Researcher: A tyrosine amid a cluster of phenylalanines marks this site on the DUF1232 domain-containing protein from Porphyromonas cangingivalis.

The target is: MQAQKIKALFFNDIPRFAKYFSETKLFDKLKRVAGKAAGEILLPILRLFYVMKAPTTPIHRKLHIAAALGYFIFPFDFIPDFLAPVLGFADDLVVATTVLKLVSKYCTDEIEMQAQRTRKRLFSCSK

The starting 72-residue minibinder is: SEEAKRAALRMLRRNRRILDRLREMYREAAGDGERRRRLQMMIDHVRFRMYAIFDQFVPEGNPEAFEIMEGV

This is the structural model for those sequences.
């Protein structure tokens, strides 16, 4: 299978998760994550959130971001025991940074500052 | 780096085993449409993760990575 074909499958499958995006559910999960030794994922997710909210971000890129955030908050109805090892934040970080790479040129200094401030607030609340 | 590529391959192998187990459960759920729908969503969640790992960490033509991705 060619690398180009695999990339195409990735971007064709991603939009199915956009429907799970909810700002409320996103921040509920970020608060839970901030209380654990998984703070590495907070900043990439927050950058994605603020890029998505920016009016300068093209709509098709907002769809990609909504899909990545929807993937991050996707509710499992049940969790078979063999899934527990991959429900850690390392695998989620890979998805977040893959989409962030796609939209990195829309991540302005202002957006980075907003993401950093919110990250700090989430850590303060988790104490 | 060489360590990052090894870590990515370990992640792909782990996720492939999980995908195969979910697909086995899907086949065993014949006649249970709601369980199959839920399993399909879990399968797609794993597939999405595997594509992201491959795209980010295995940009070169790694033969093992392509083998793991067959049929994903």
């Amino acid at each position: 299978m060619q690398a180009q074909k695999i990339k195409a499958l990735f971007f064709n499958d991603i939009p199915r998760f956009a429907k799970y995006f909810s700002e409320t559910k996103l921040f509920d999960k970020l608060k839970r994550v901030a209380g654990k030794a998984a703070g590495e994922i907070l900043l990439p997710i927050l950058r994605l959130f603020y890029v998505m909210k920016a009016p300068t971000t093209p709509i098709h890129r907002k769809l990609h971001i909504a899909a990545a955030l929807g993937y991050f908050i996707f509710p499992f109805d049940f969790i078979p025991d063999f899934l527990a090892p991959v429900l850690g934040f390392a695998d989620d970080l890979v998805v977040a940074t893959t989409v962030l790479k796609l939209v990195s040129k829309y991540c302005t200094d202002e957006i980075e500052m907003q993401a950093q401030r919110t990250r700090k607030r989430l850590f303060s609340c988790s104490k | 780096s060489e360590e990052a590529k090894r870590a990515a391959l370990r992640m792909l192998r782990r996720n492939r085993r999980i995908l195969d187990r979910l697909r086995e459960m899907y086949r065993e759920a014949a006649g249970d449409g709601e369980r199959r729908r839920r399993l399909q969503m879990m399968i797609d969640h794993v597939r999405f993760r595997m594509y992201a790992i491959f795209d980010q960490f295995v940009p070169e033509g790694n033969p093992e990575a392509f083998e793991i991705m067959e049929g994903v």

Modeller: The structures and effects on binding are all computed, so treat them as plausible estimates rather than measurements. Each design is compared with the baseline, the best one so far.

Researcher: What does H45V do in the binder's second helix?

Modeller: It is computed to be unfavorable. His45 nestles among the target's Phe17, Tyr71, Phe74 and Phe76 and hydrogen-bonds to the Tyr71 backbone. With valine, no reliable binding arrangement emerges, perhaps because it supplies neither the ring nor that bond.

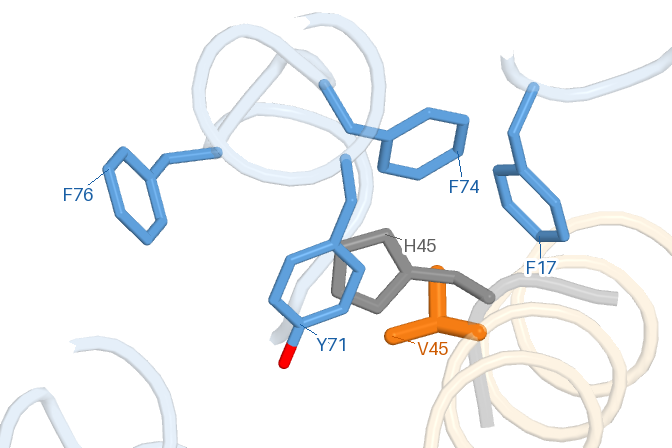
H45V beside target Phe17, Tyr71, Phe74 and Phe76, with the old side chain gray, the new one orange and target residues blue. Only one of the repeated predictions is pictured each time, with dashes for its possible hydrogen bonds; the discussion ignores those that don't recur across predictions.

Researcher: And H45R, at the same position?

Modeller: Also computed to be unfavorable, and again the binder's placement is uncertain. Arginine has length and can donate hydrogen bonds, so the two results suggest that this aromatic pocket prefers histidine's compact, flat shape.

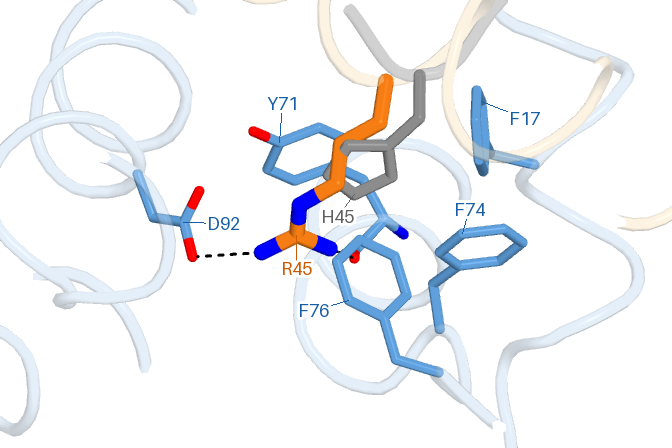
H45R with target Phe17, Tyr71, Phe74, Phe76 and Asp92.

Researcher: How about R14M, in the first helix?

Modeller: The computed effect is neutral, so arginine stays. Methionine gives up a salt bridge to target Asp91 but still touches Val86 and adds Pro85. The new packing may offset the lost charge pair.

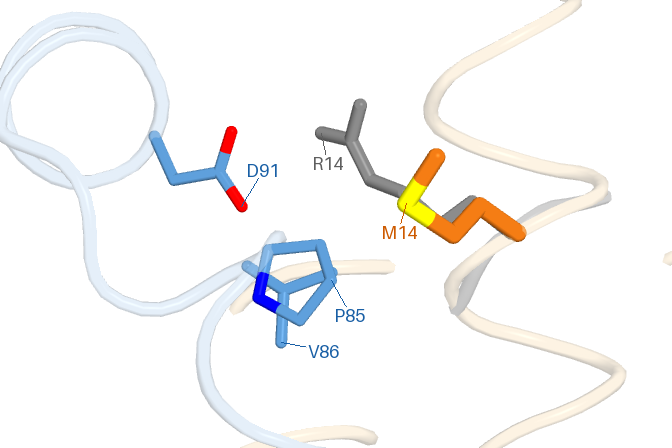
R14M near target Pro85, Val86 and Asp91.

Researcher: What follows from D44Y, in the second helix?

Modeller: This mutation is computed to be strongly favorable and joins the baseline. Aspartate forms a salt bridge with target Arg16, whereas tyrosine lies against both Arg16 and Phe17. A broad ring may cover this edge of the aromatic patch better than a small acid, though contacts also shift elsewhere.

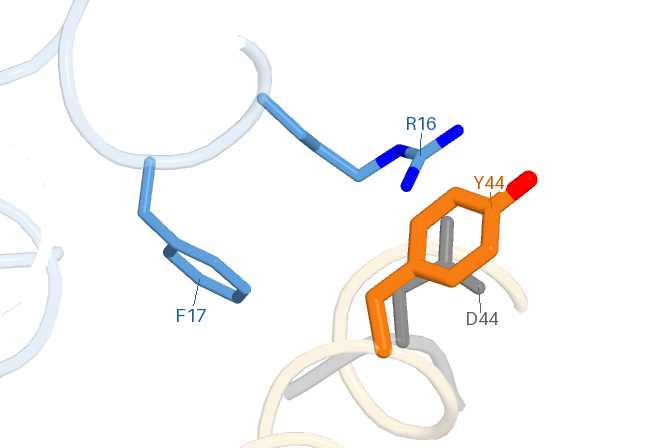
D44Y beside target Arg16 and Phe17.

Researcher: How does Y51D fare, further along that helix?

Modeller: It is computed to be strongly unfavorable. Tyrosine spans the target's Ile6, Leu9 and Phe10, while aspartate reaches only Leu9. That probably uncovers a greasy surface and leaves a charge beside it.

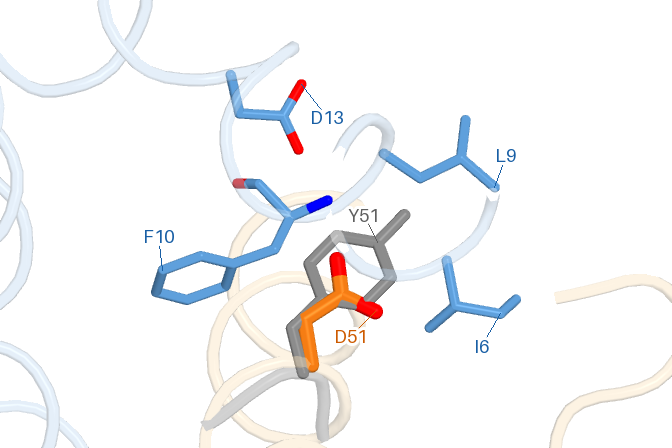
Y51D with target Ile6, Leu9, Phe10 and Asp13.

Researcher: And M42Q, also in the second helix?

Modeller: The prediction is unfavorable. Methionine touches target Phe76, Phe78, Pro80 and Leu83. Glutamine retains Phe76 and hydrogen-bonds to the Phe78 backbone, which apparently cannot repay the lost hydrophobic packing.

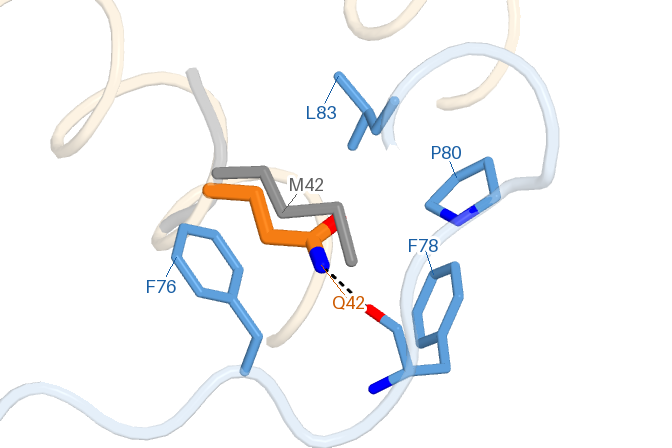
M42Q among target Phe76, Phe78, Pro80 and Leu83.

Researcher: What about E70L, in the loop at the binder's end?

Modeller: That design is computed to be very unfavorable. In the baseline, Glu70 hydrogen-bonds to the backbone of target Met1. Leucine's side chain cannot, and the complex no longer has a dependable predicted arrangement.

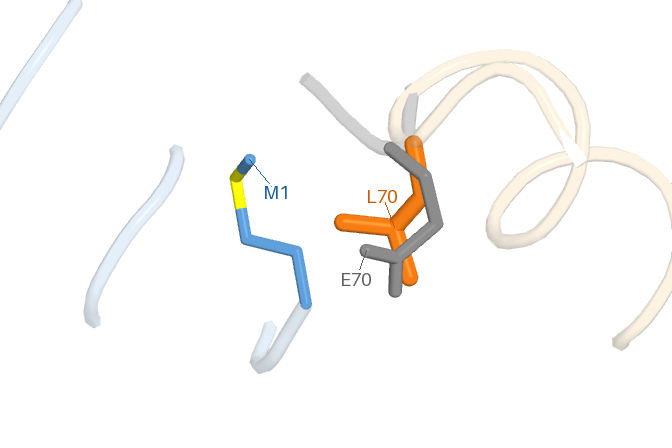
E70L overlaid on the baseline's pose, near target Met1.

Researcher: What does E70F give?

Modeller: Another strongly unfavorable prediction, with the binder's position again unresolved. Both hydrophobic replacements remove the group that bonds to target Met1, so this polar contact may help hold the binder's end in place.

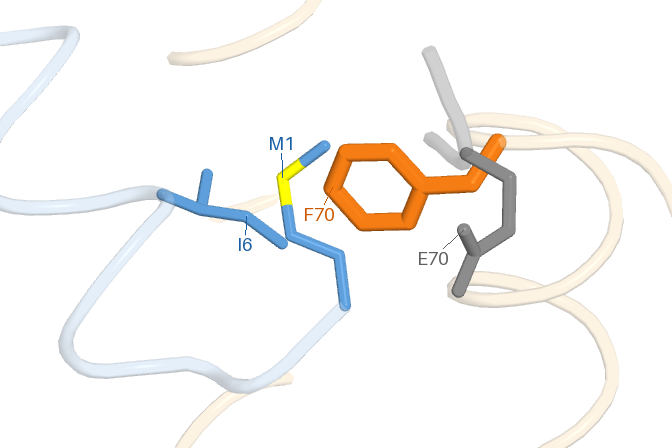
E70F overlaid on the baseline's pose, near target Met1 and Ile6.

Researcher: Back in the second helix, how is F54I?

Modeller: It is computed to be unfavorable. Both side chains touch target Ile6, and other contacts show a mix of gains and losses, so the contacts offer no clear explanation.

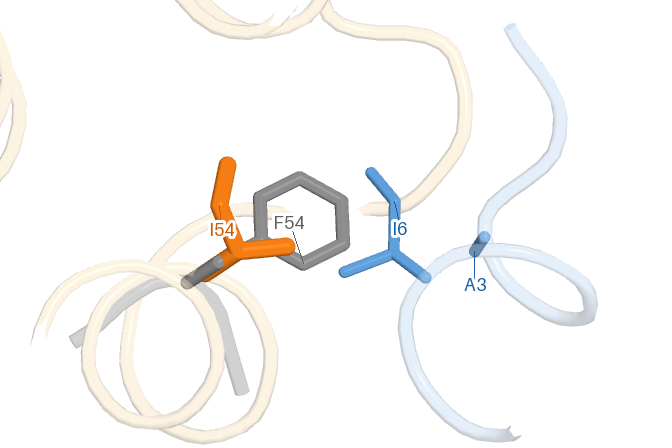
F54I beside target Ala3 and Ile6.

Researcher: What happens with R49E, in the same helix?

Modeller: The charge reversal is computed to be unfavorable. Arginine forms a salt bridge with target Asp91, hydrogen-bonds to Tyr71 and rests against Val86 and Val95. Glutamate keeps only Asp91 as a neighbor, placing two negative charges together. Their repulsion may be why the binder shifts.

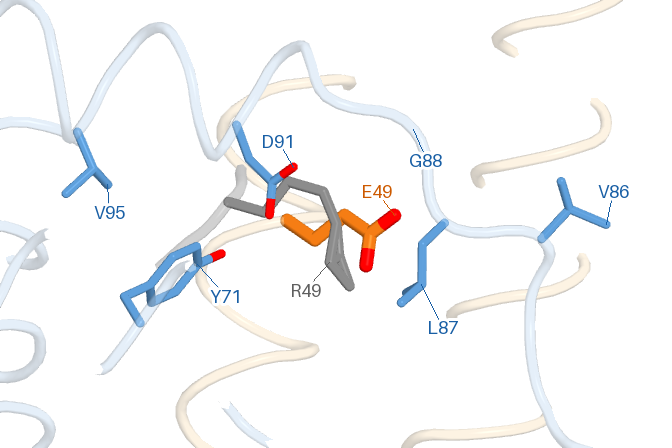
R49E with target Tyr71, Val86, Asp91 and Val95.

Researcher: And R21W, in the first helix?

Modeller: It comes out unfavorable in the prediction. Arginine leans on target Phe82, while tryptophan meets Pro80 and Leu83 instead. The binder's Ile18 and Leu22 also lose Phe82, suggesting that the bulky ring disrupts their shared hold on it.

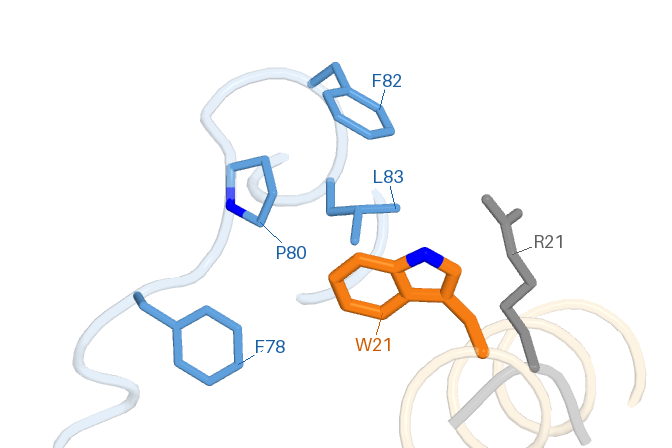
R21W near target Phe78, Pro80, Phe82 and Leu83.

Researcher: How does M11H compare, earlier in that helix?

Modeller: It is computed to be neutral and is not carried forward. Methionine touches target Asp91 and Val94. Histidine loses Val94 but adds a hydrogen bond to Asp91, seemingly an even trade.

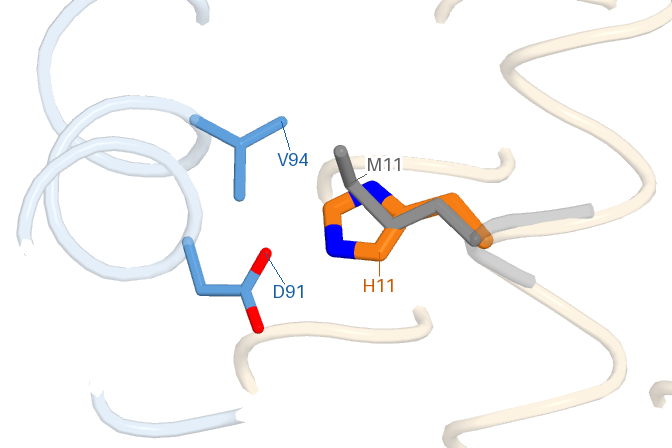
M11H beside target Asp91 and Val94.

Researcher: What of R38Y, early in the second helix?

Modeller: The computed outcome is unfavorable. Arginine contacts just Asp77 on the target, whereas tyrosine meets Phe76 and Phe78 and bonds to the backbones of Asp77 and Phe78. Those gains don't explain the result. Losses elsewhere may matter, including a hydrogen bond between the binder's Ala52 backbone and target Thr98.

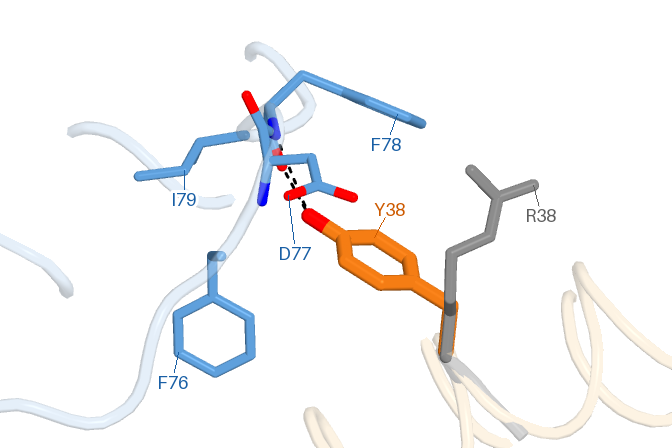
R38Y with target Phe76, Asp77, Phe78 and Ile79.

Researcher: And D55I, toward that helix's other end?

Modeller: This one is computed to be favorable and joins D44Y in the baseline. Aspartate touches target Thr98 and pairs with Lys101, while isoleucine settles against Lys7 and Phe10, plausibly extending the hydrophobic interface. Elsewhere, binder Arg49 switches its salt bridge from target Asp91 to Asp92, and binder Tyr44 loses touch with target Phe17.

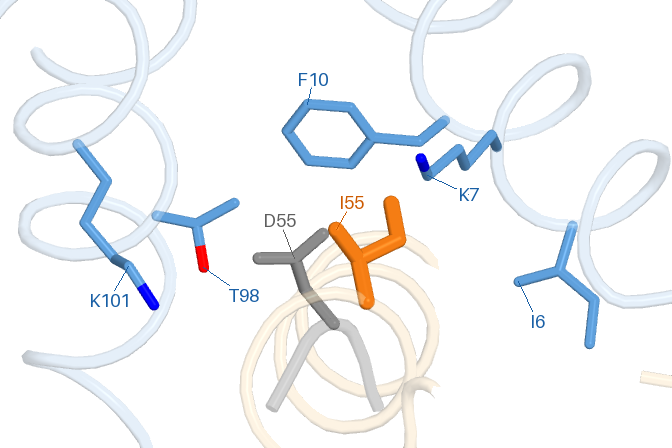
D55I among target Lys7, Phe10, Thr98 and Lys101.

Researcher: What does M41L do, in the same helix?

Modeller: Its computed effect is neutral, so methionine remains. Methionine reaches target Arg16, Tyr20 and Phe74, and leucine only Phe74, which suggests that the other two contacts contribute little.

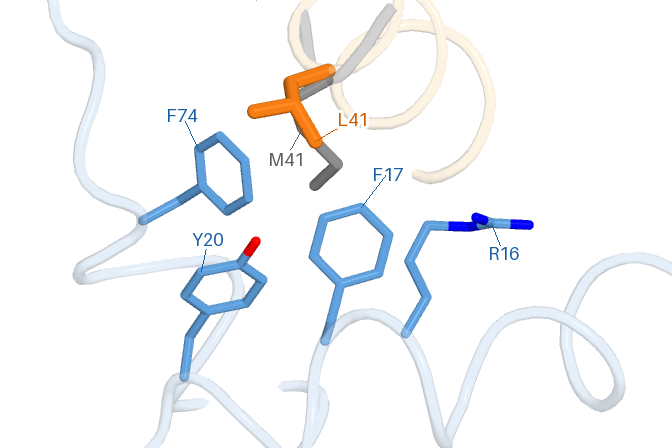
M41L near target Arg16, Phe17, Tyr20 and Phe74.

Researcher: And R47M, midway along that helix?

Modeller: It is computed to be unfavorable by a wide margin. Arginine forms a salt bridge with target Asp13, despite the like charge of target Arg16 nearby. Methionine finds no consistent partner, so the bridge is lost with apparently nothing at this position to replace it.

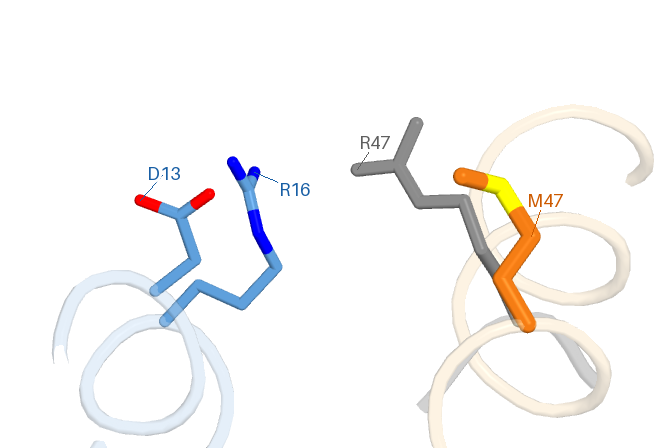
R47M beside target Asp13 and Arg16.

Researcher: Which design is best overall?

Modeller: D44Y+D55I, which is computed to be strongly favorable relative to the start and has a confidently predicted interface.

Its sequence is: SEEAKRAALRMLRRNRRILDRLREMYREAAGDGERRRRLQMMIYHVRFRMYAIFIQFVPEGNPEAFEIMEGV

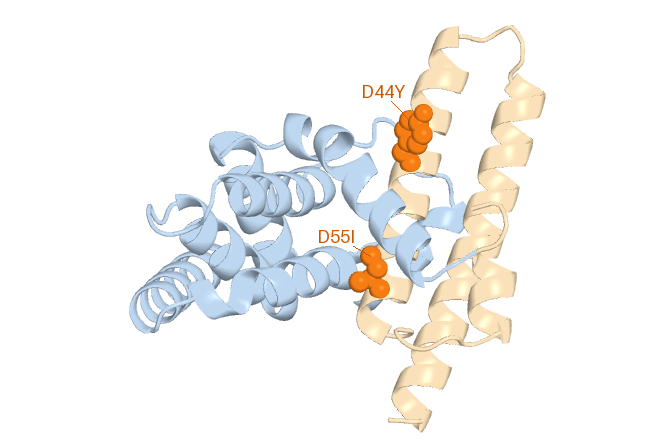
The final complex, with the target pale blue, the binder pale orange and the D44Y+D55I side chains as orange spheres.

Researcher: So what does this target want from a binder?

Modeller: The predictions favor a helix that lays rings and hydrophobic side chains across the target's aromatic face. On the binder, that means histidine at 45 beside target Tyr71, methionine at 42, tyrosines at 44 and 51, phenylalanine at 54 and isoleucine at 55. Binder Phe48 also sits in this core, though no mutation tests it.

They also favor particular polar partners: binder Arg47 for target Asp13, binder Arg49 for target Asp91 or Asp92, and binder Glu70, possibly for the target's amino terminus. Binder positions 11, 14 and 41 tolerate the replacements tried. Salt bridges appear expendable where new packing takes over, as at 14, 44 and 55.

The predictions discourage polar replacements at binder positions 42 and 51, an acid at 49, hydrophobic ones at 47 and 70, and valine or arginine at 45. They also disfavor bulky rings in place of the arginines at 21 and 38, even when those rings make new contacts.